User: What surface of dihydrofolate reductase does this 84-residue minibinder cover? These are the sequences.

Target: MLSLIAAVTDKGIIGNEGTLIWTIKKDLKHFREKTMGKKMIMGRTTFESFRKPLPGREHIVLTRDESYDVPEGVKLIHGMEEALEYSKLDEEVFVIGGGEIYRKLILHCSTLYITWVHNDFEGDTVFPIEMLDSFELVESIDDTDEESGMKLTFAEYRKKTRKN

Starting binder: QEEKEKREKIDKEAEKLIDRFLKAIKENDEKEMKKAVKELKKLASNIYDEEIVEDYFSDDKYKFSNKKITPKEFYKDLFMLFLL

Predicted complex (target, then binder):
């Protein structure tokens, strides 16, 4: 089953290559708590933004570049067919970005963990907020990151069932 | 539950030490940088295997006079190791 995790401003900006959202400590701890021990699907840019593979988690890099080189223990895949095989696993597999990867996979996710960052940060990558129409909010928890002063909402969404 | 509380205590100590390191960078206090890094290496040994600890804290990586990375780059590594 695929789950998606993202930190997103109210206007849909994500900071997957910058330092903006990645420096909010409560969001970083939330990310670690959700993903630890899990498989993570990501694009090249997100993978390269980590100076090293994150400990305790399997990295799966989705890119069309068949010659892309990854460290030992990192899985390389090249198409949606390979990525969607992870949705068939009887375990939670995380989609962690960036924007292109979110766009390709969000509608294949059963659960979304979105941290809403209530600030007008500028960024170069946009989250597909319009696709949330296919999901139902099932939990939200408001919080404040004391060190940064950022107001956050930790939201959980579930894929809507099609029934009449 | 006991393991979650242990990790939270380690997280709080890591944050304090990372803040000390950042302050030392701002003050250009190399002696305090080295002290903070030494304490952080000890803390990481409580969480991670020796291979991971050595990969992050090898002498080659944080010897600033002979440095492979800058103090600010190492700060990012510490964030990733303890907070991500």
């Amino acid at each position: 089953m695929l789950s998606l995790i993202a930190a997103v401003t109210d206007k849909g900006i994500i900071g997957n290559e910058g330092t903006l959202i990645w420096t909010i400590k409560k969001d970083l701890k939330h990310f670690r708590e959700k993903t630890m021990g899990k498989k993570m699907i990501m694009g090249r840019t997100t993978f390269e933004s980590f100076r090293k593979p994150l400990p305790g988690r399997e990295h799966i890099v989705l890119t069309r570049d068949e010659s892309y080189d990854v460290p030992e223990g990192v899985k390389l895949i090249h198409g949606m067919e390979e990525a969607l095989e992870y949705s068939k696993l009887d375990e939670e597999v995380f989609v962690i970005g960036g924007g292109e990867i979110y766009r390709k996979l969000i509608l294949h996710c059963s659960t979304l963990y979105i941290t809403w960052v209530h600030n007008d940060f500028e960024g170069d990558t946009v989250f597909p907020i319009e696709m949330l129409d296919s999901f139902e909010l099932v939990e939200s928890i408001d919080d404040t990151d004391e060190e940064s002063g950022m107001k956050l909402t930790f939201a959980e969404y579930r894929k809507k069932t099609r029934k009449n | 539950q006991e393991e979650k509380e242990k990790r939270e205590k380690i997280d709080k100590e890591a944050e304090k030490l990372i803040d000390r390191f950042l302050k030392a960078i701002k003050e250009n206090d190399e002696k305090e940088m080295k002290k903070a890094v030494k304490e952080l290496k000890k803390l990481a040994s409580n969480i991670y295997d020796e291979e991971i600890v050595e990969d992050y804290f090898s002498d080659d990586k944080y010897k600033f006079s002979n440095k492979k990375i800058t103090p600010k780059e190492f700060y990012k590594d510490l964030f990733m190791l303890f907070l991500l």

Model: It covers a nonpolar patch formed by the target's L28, F31, F50, L54 and P55, bordered by the positive side chains of K25, K29, R32, R51, K52 and R57. Binder helices 1, 3 and 4 lie against it, along with the loop residue Y48 and the terminal L84. All structures and outcomes here are computed, and none has been tested in the laboratory.

User: With the starting design as the running best, what does the substitution L83E do?

Model: Predicted binding is much weaker. Binder L83, in helix 4, packs against target L28, while the glutamate version has no reliable pose. A charge is probably costly beside that leucine, even with positive residues nearby.

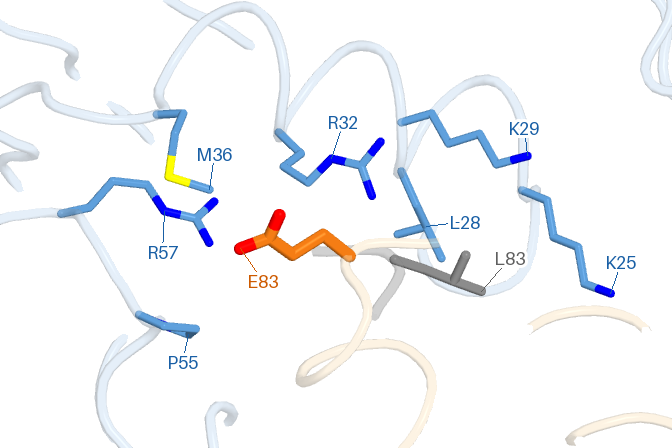
L83E laid onto the earlier pose near target K25, L28, K29 and R32, with the old side chain gray, the new one orange and target residues blue. These views use one predicted model apiece and draw its polar contacts as dashes; the text goes by what most predictions agree on, which may be fewer bonds.

User: What about F82Y with L84E?

Model: This candidate is a far poorer predicted binder. Binder F82 makes a backbone hydrogen bond to target R32. L84 makes one to R57 and nestles among target W22, L28, F31 and L54. The candidate cannot be placed with confidence; charge in that greasy pocket is the likelier cause, though the substitutions are not separated.

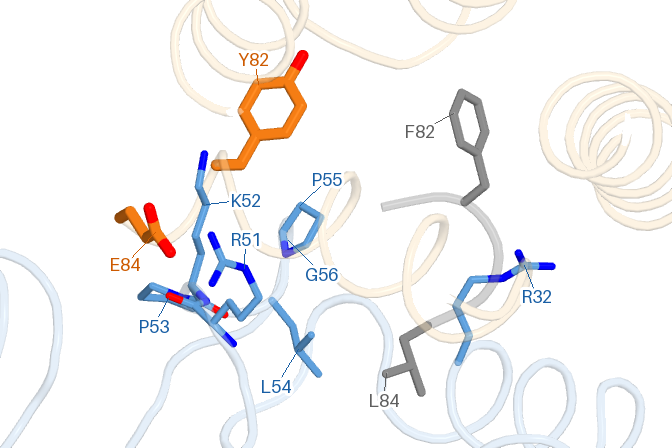
L84E and F82Y laid onto the earlier pose, near target R32, L54 and P55.

User: And E15Q, D55V and F79E together?

Model: They are expected to reduce affinity. They remove the salt bridges from binder E15 to target K29 and from binder D55 to target K52, and put a charge where F79 rests on target L28. No dependable pose emerges, and any of the three could be responsible.

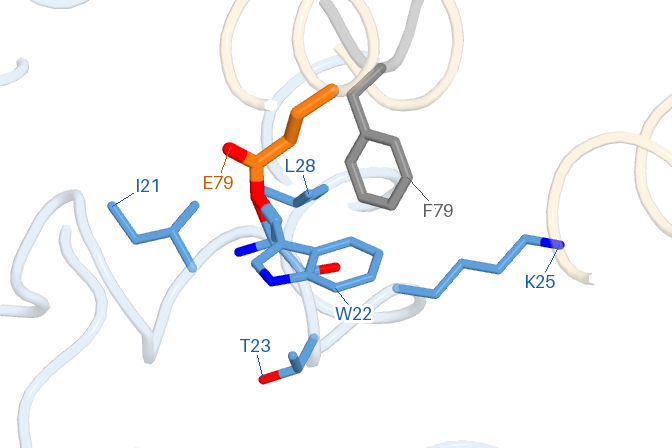
F79E with target W22, K25 and L28.

User: How do I69L and L83V fare?

Model: Predicted binding is about the same, so the starting design stays. Binder V83 still packs on target L28, and L69, in a loop, leans on target R51, which isoleucine only grazes. Position 83 appears to tolerate a smaller nonpolar side chain.

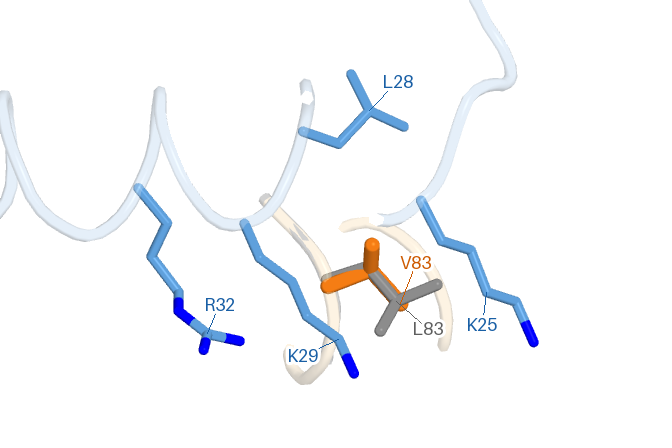
L83V with target K25, L28, K29 and R32.

User: What happens with D55Y, E73W and L83I?

Model: The candidate is predicted to bind worse, and its placement is uncertain. Tyrosine cannot keep binder D55's salt bridge to target K52, tryptophan adds bulk where E73 brushes target R51, and isoleucine reshapes the side chain facing target L28. Their separate effects are unknown.

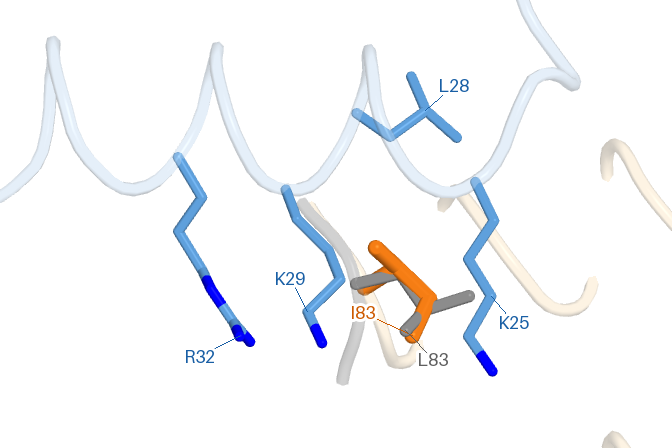
L83I with target K25, L28, K29 and R32.

User: And D55Y with I69F?

Model: This pair is computed to be unfavorable, with no trustworthy pose. Binder I69 hardly reaches target R51, whereas D55, in helix 3, holds target K52 by packing, a salt bridge and a backbone hydrogen bond. Losing the aspartate may be the common fault in candidates that replace it, but it never changes alone.

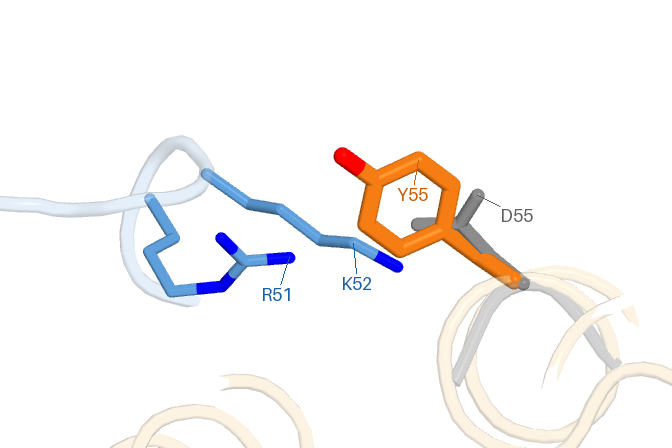
D55Y laid onto the earlier pose, beside target R51 and K52.

User: What do Y56Q, K61Q and L84Y give?

Model: Predicted affinity is essentially unchanged, and none is kept. Binder Q56 gives up most of the tyrosine's packing on target K52, while Q61 removes a positive charge near that lysine. Binder Y84 keeps target L28, F31 and the R57 hydrogen bond, trading W22 and L54 for F50. The pocket seems to have room for a ring, though gains and losses may cancel.

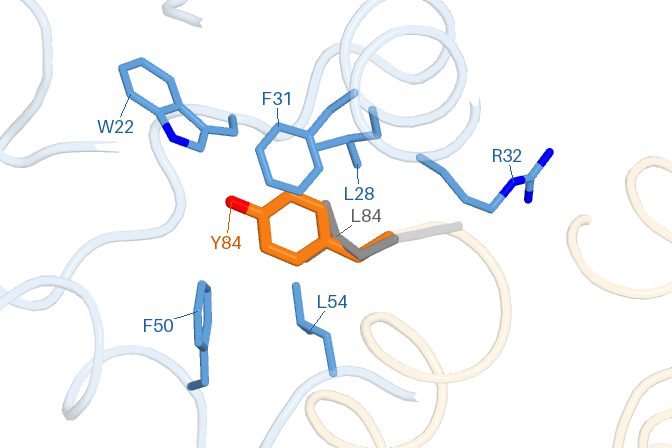
L84Y with target W22, L28, F31, F50 and L54.

User: What about L84M alone?

Model: It is a better predicted binder and becomes the running best. Binder M84 loses target W22 but retains L28, F31, L54 and the backbone hydrogen bond to R57. Elsewhere, binder D11, E73 and L81 gain packing on target K29, R51 and P55, respectively. Flexible, nonpolar methionine may let the whole binder settle more closely.

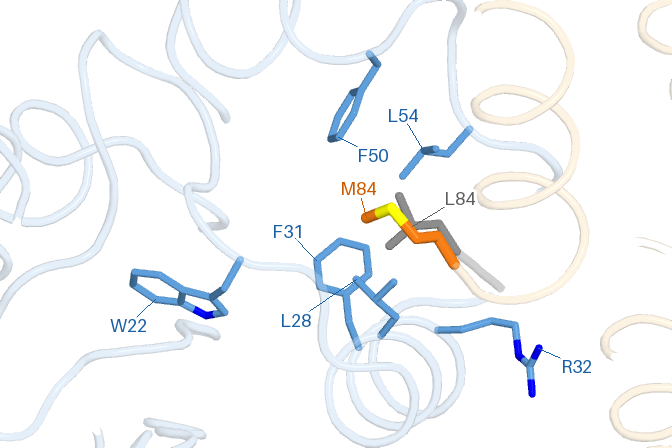
L84M with target W22, L28, F31, F50 and L54.

User: On that background, what does L81I do?

Model: Predicted binding hardly moves, so L81 stays. Isoleucine loses the leucine's contact with target P55, and binder E73 eases off target R51, while binder L83 regains packing on target L28. The proline contact from position 81 looks dispensable.

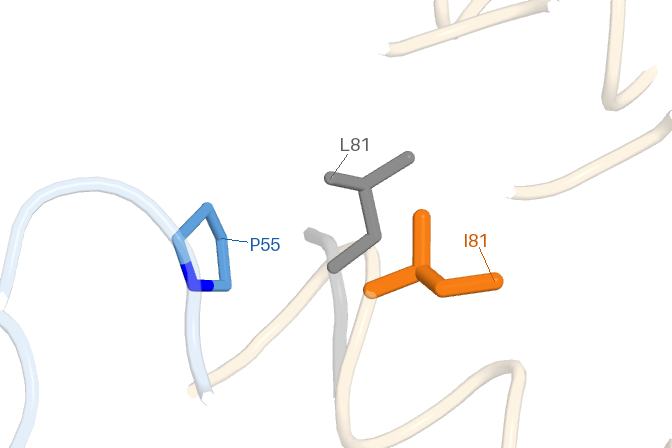
L81I beside target P55.

User: And I52V with L81V?

Model: The pair is computed to be neutral and is not carried forward. Both shorter side chains lose touch with target P55. A new salt bridge from binder D19 to target K25, with added packing on target K52 and L28, may compensate.

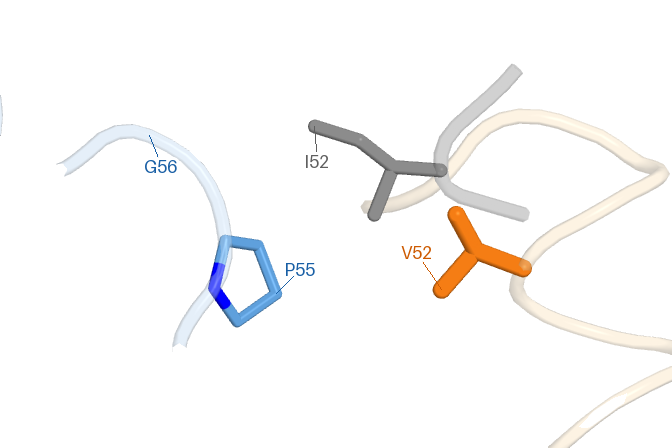
I52V near target P55 and G56.

User: How about Y56Q, E73V and L83K?

Model: Together they are expected to reduce affinity sharply, and no convincing pose remains. Binder Y56 normally packs on target K52, and E73 forms a salt bridge with target R51. Position 83 lies at the edge of target K25, L28, K29 and R32, where another positive charge could be repelled. That is a suspicion, since all three change together.

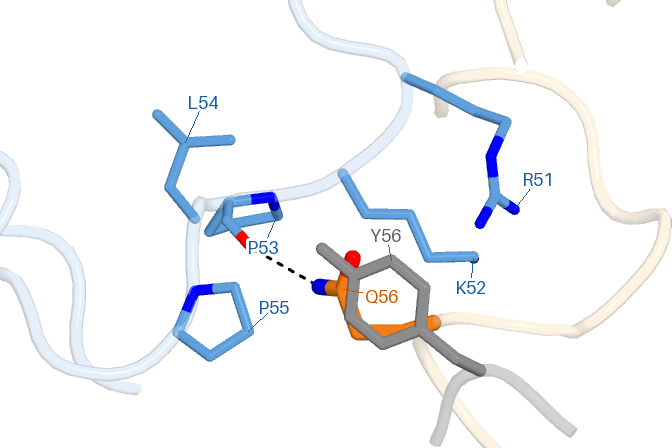
Y56Q with target R51, K52 and P53.

User: What do K4Q and R7I do in helix 1?

Model: Predicted binding is weaker. Binder K4 only skims target E33, but R7 packs against target R32 despite their like charges. Neither replacement holds a target contact, and binder D11 loses its packing on target K29. The arginine's packing may be worth more than its repulsion costs.

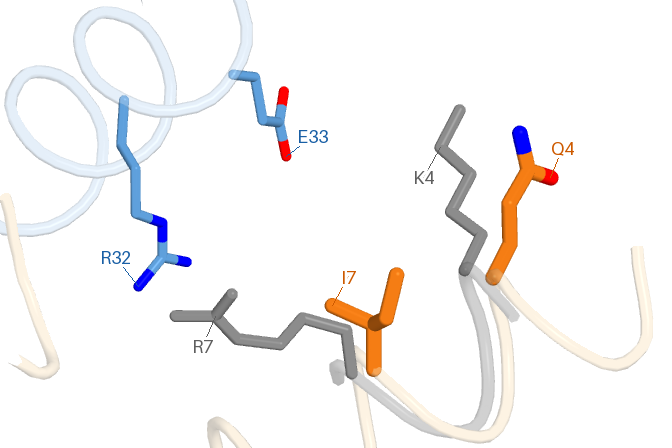
R7I and K4Q near target R32 and E33.

User: What about I52L with M80R?

Model: This candidate is predicted to bind better and takes over as the running best. Binder L52 keeps the contact with target P55. In helix 4, M80 packs on target F50 and L54; R80 keeps F50 and adds a hydrogen bond to the backbone of target S49, although it sits near positive R51. Binder M84 also reaches F50. Arginine's long stem and polar tip plausibly suit this rim, but L52 may share the credit.

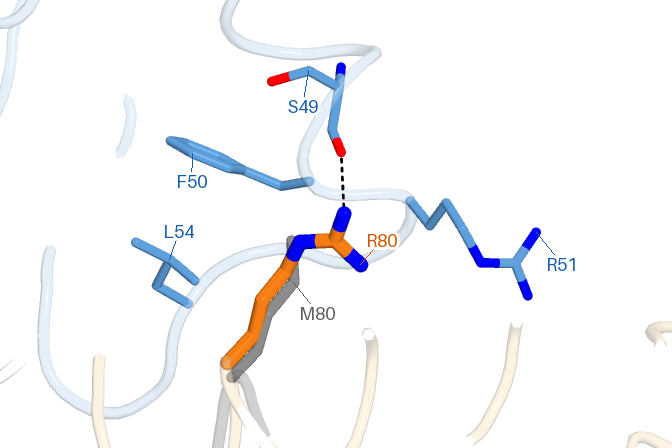
M80R with target S49, F50, R51 and L54.

User: And K61I with K72Q?

Model: They are expected to enhance affinity, and both join the running best. Neither new side chain has a lasting target contact, but binder K61 no longer places a positive charge near target K52. That lysine now forms salt bridges with binder D59 and D60 in place of D55, and a backbone hydrogen bond with Y56. Less positive charge on the binder may allow this arrangement.

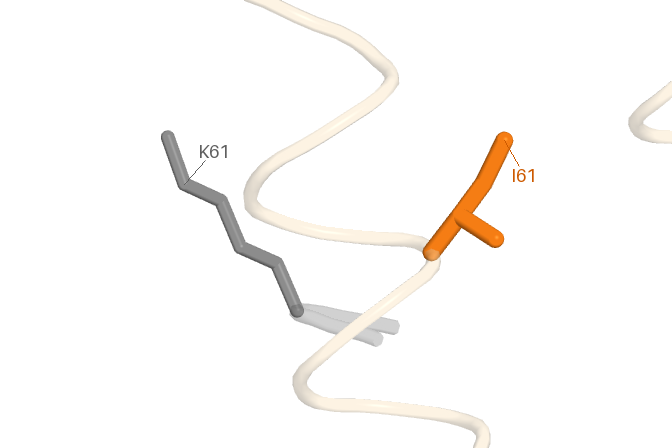
K61I, with the old binder laid onto the new pose and no target residue close enough to be drawn.

User: What does Y56F do?

Model: It makes no appreciable difference to predicted binding, so tyrosine stays. Binder F56 keeps both the packing and the backbone hydrogen bond with target K52, suggesting that the hydroxyl contributes little.

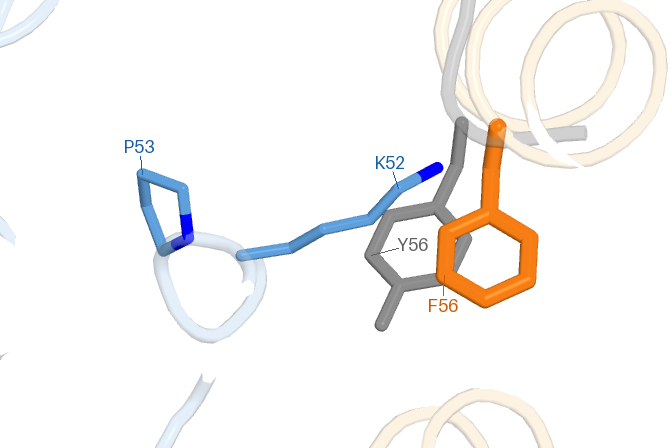
Y56F beside target K52 and P53.

User: How do Y48R and E73V fare?

Model: They make a much poorer predicted binder, with no reliable placement. Binder Y48 packs on target P55, and E73 on target R51. Replacing a ring with a positive charge while also removing an acid probably suits this basic surface badly, though neither substitution is isolated.

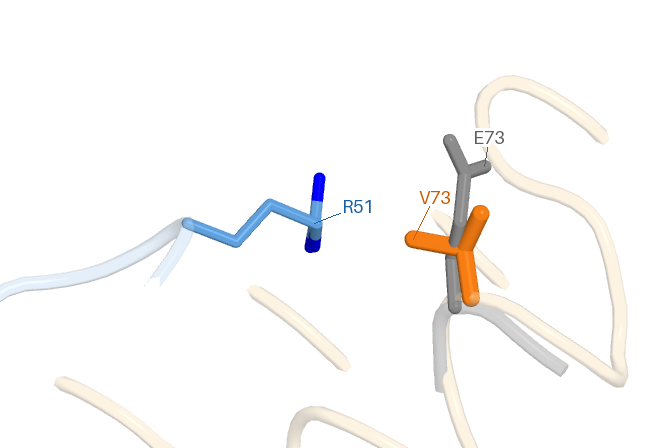
E73V laid onto the earlier pose, beside target R51.

User: What about E2S, Y56F and F79I?

Model: Predicted binding is stronger, making this the running best. Binder position 2 has no steady target contact before or after. F56 still packs on target K52 but lacks the backbone hydrogen bond, and I79 only brushes target K25 and L28, where F79 packs on L28. Binder L83 gains packing on K25. These contacts do not readily explain the gain, and Y56F is neutral by itself.

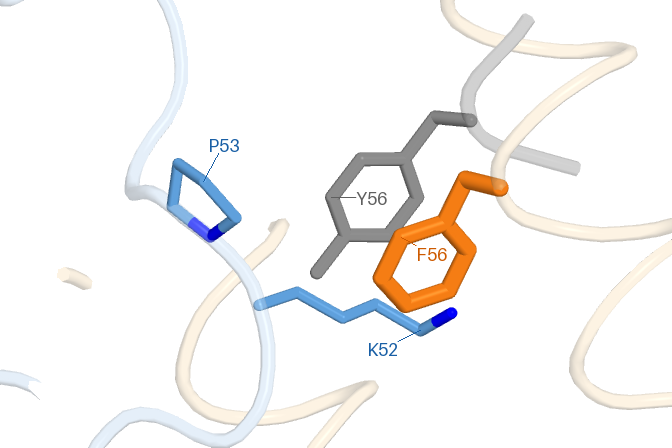
Y56F with target K52 and P53.

User: And L83K alone?

Model: It is computed to be strongly unfavorable. Binder L83 packs on target K25, whereas lysine makes only glancing contact with target L28, K29 and R32. Binder D11 also loses its packing on target K29, and M84 on target F50. Since glutamate here is also predicted to bind much worse, the position seems to need nonpolar character, beyond simply avoiding repulsion.

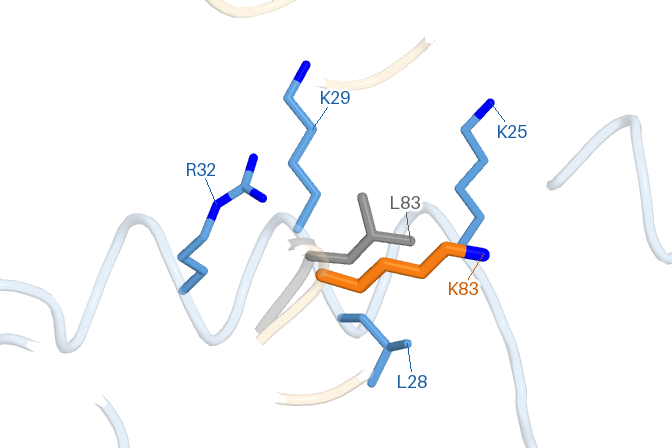
L83K with target K25, L28, K29 and R32.

User: Which design is best overall?

Model: It is the one carrying E2S, I52L, Y56F, K61I, K72Q, F79I, M80R and L84M. It is predicted to bind far better than the starting design, with a confidently modelled interface.

Its sequence is: QSEKEKREKIDKEAEKLIDRFLKAIKENDEKEMKKAVKELKKLASNIYDEELVEDFFSDDIYKFSNKKITPQEFYKDLIRLFLM

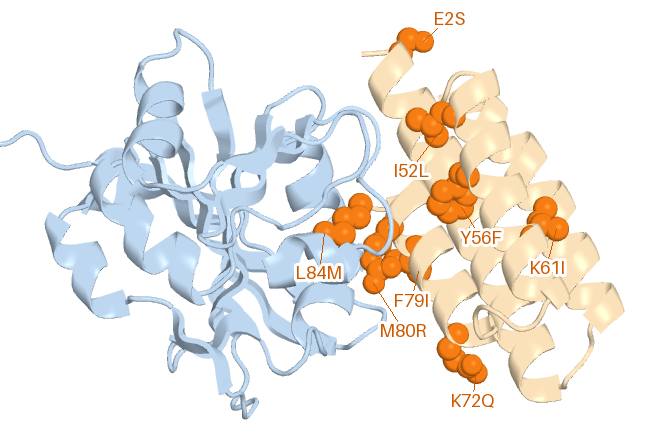
The whole final complex, with the target pale blue, the binder pale orange and side chains that differ from the start as orange spheres.

User: What does this target want from a binder?

Model: The predictions favor a nonpolar anchor surrounded by acidic side chains. Binder position 84 fills the pocket of target L28, F31, F50 and L54, with methionine preferred over leucine, while the backbone at 82 and 84 bonds to target R32 and R57. Position 83 favors an uncharged, aliphatic residue such as leucine beside target K25 and L28. At the rim, binder R80 covers target F50 and reaches the S49 backbone, Y48 and L52 rest on target P55, and a ring at 56 packs on target K52.

Around these, the best design pairs binder D11 with target R32, E15 with K29, D19 with K25, D77 with R51, and D59 and D60 with K52.

The clearest thing to avoid is either charge at binder position 83. Combined substitutions also argue, less directly, against glutamate at 79 or 84 and against replacing Y48, D55 or E73. Trimming the binder's positive charge is favored at 61 and 72 taken together, but the predictions support keeping arginines that pack on the target, such as R7 and R80.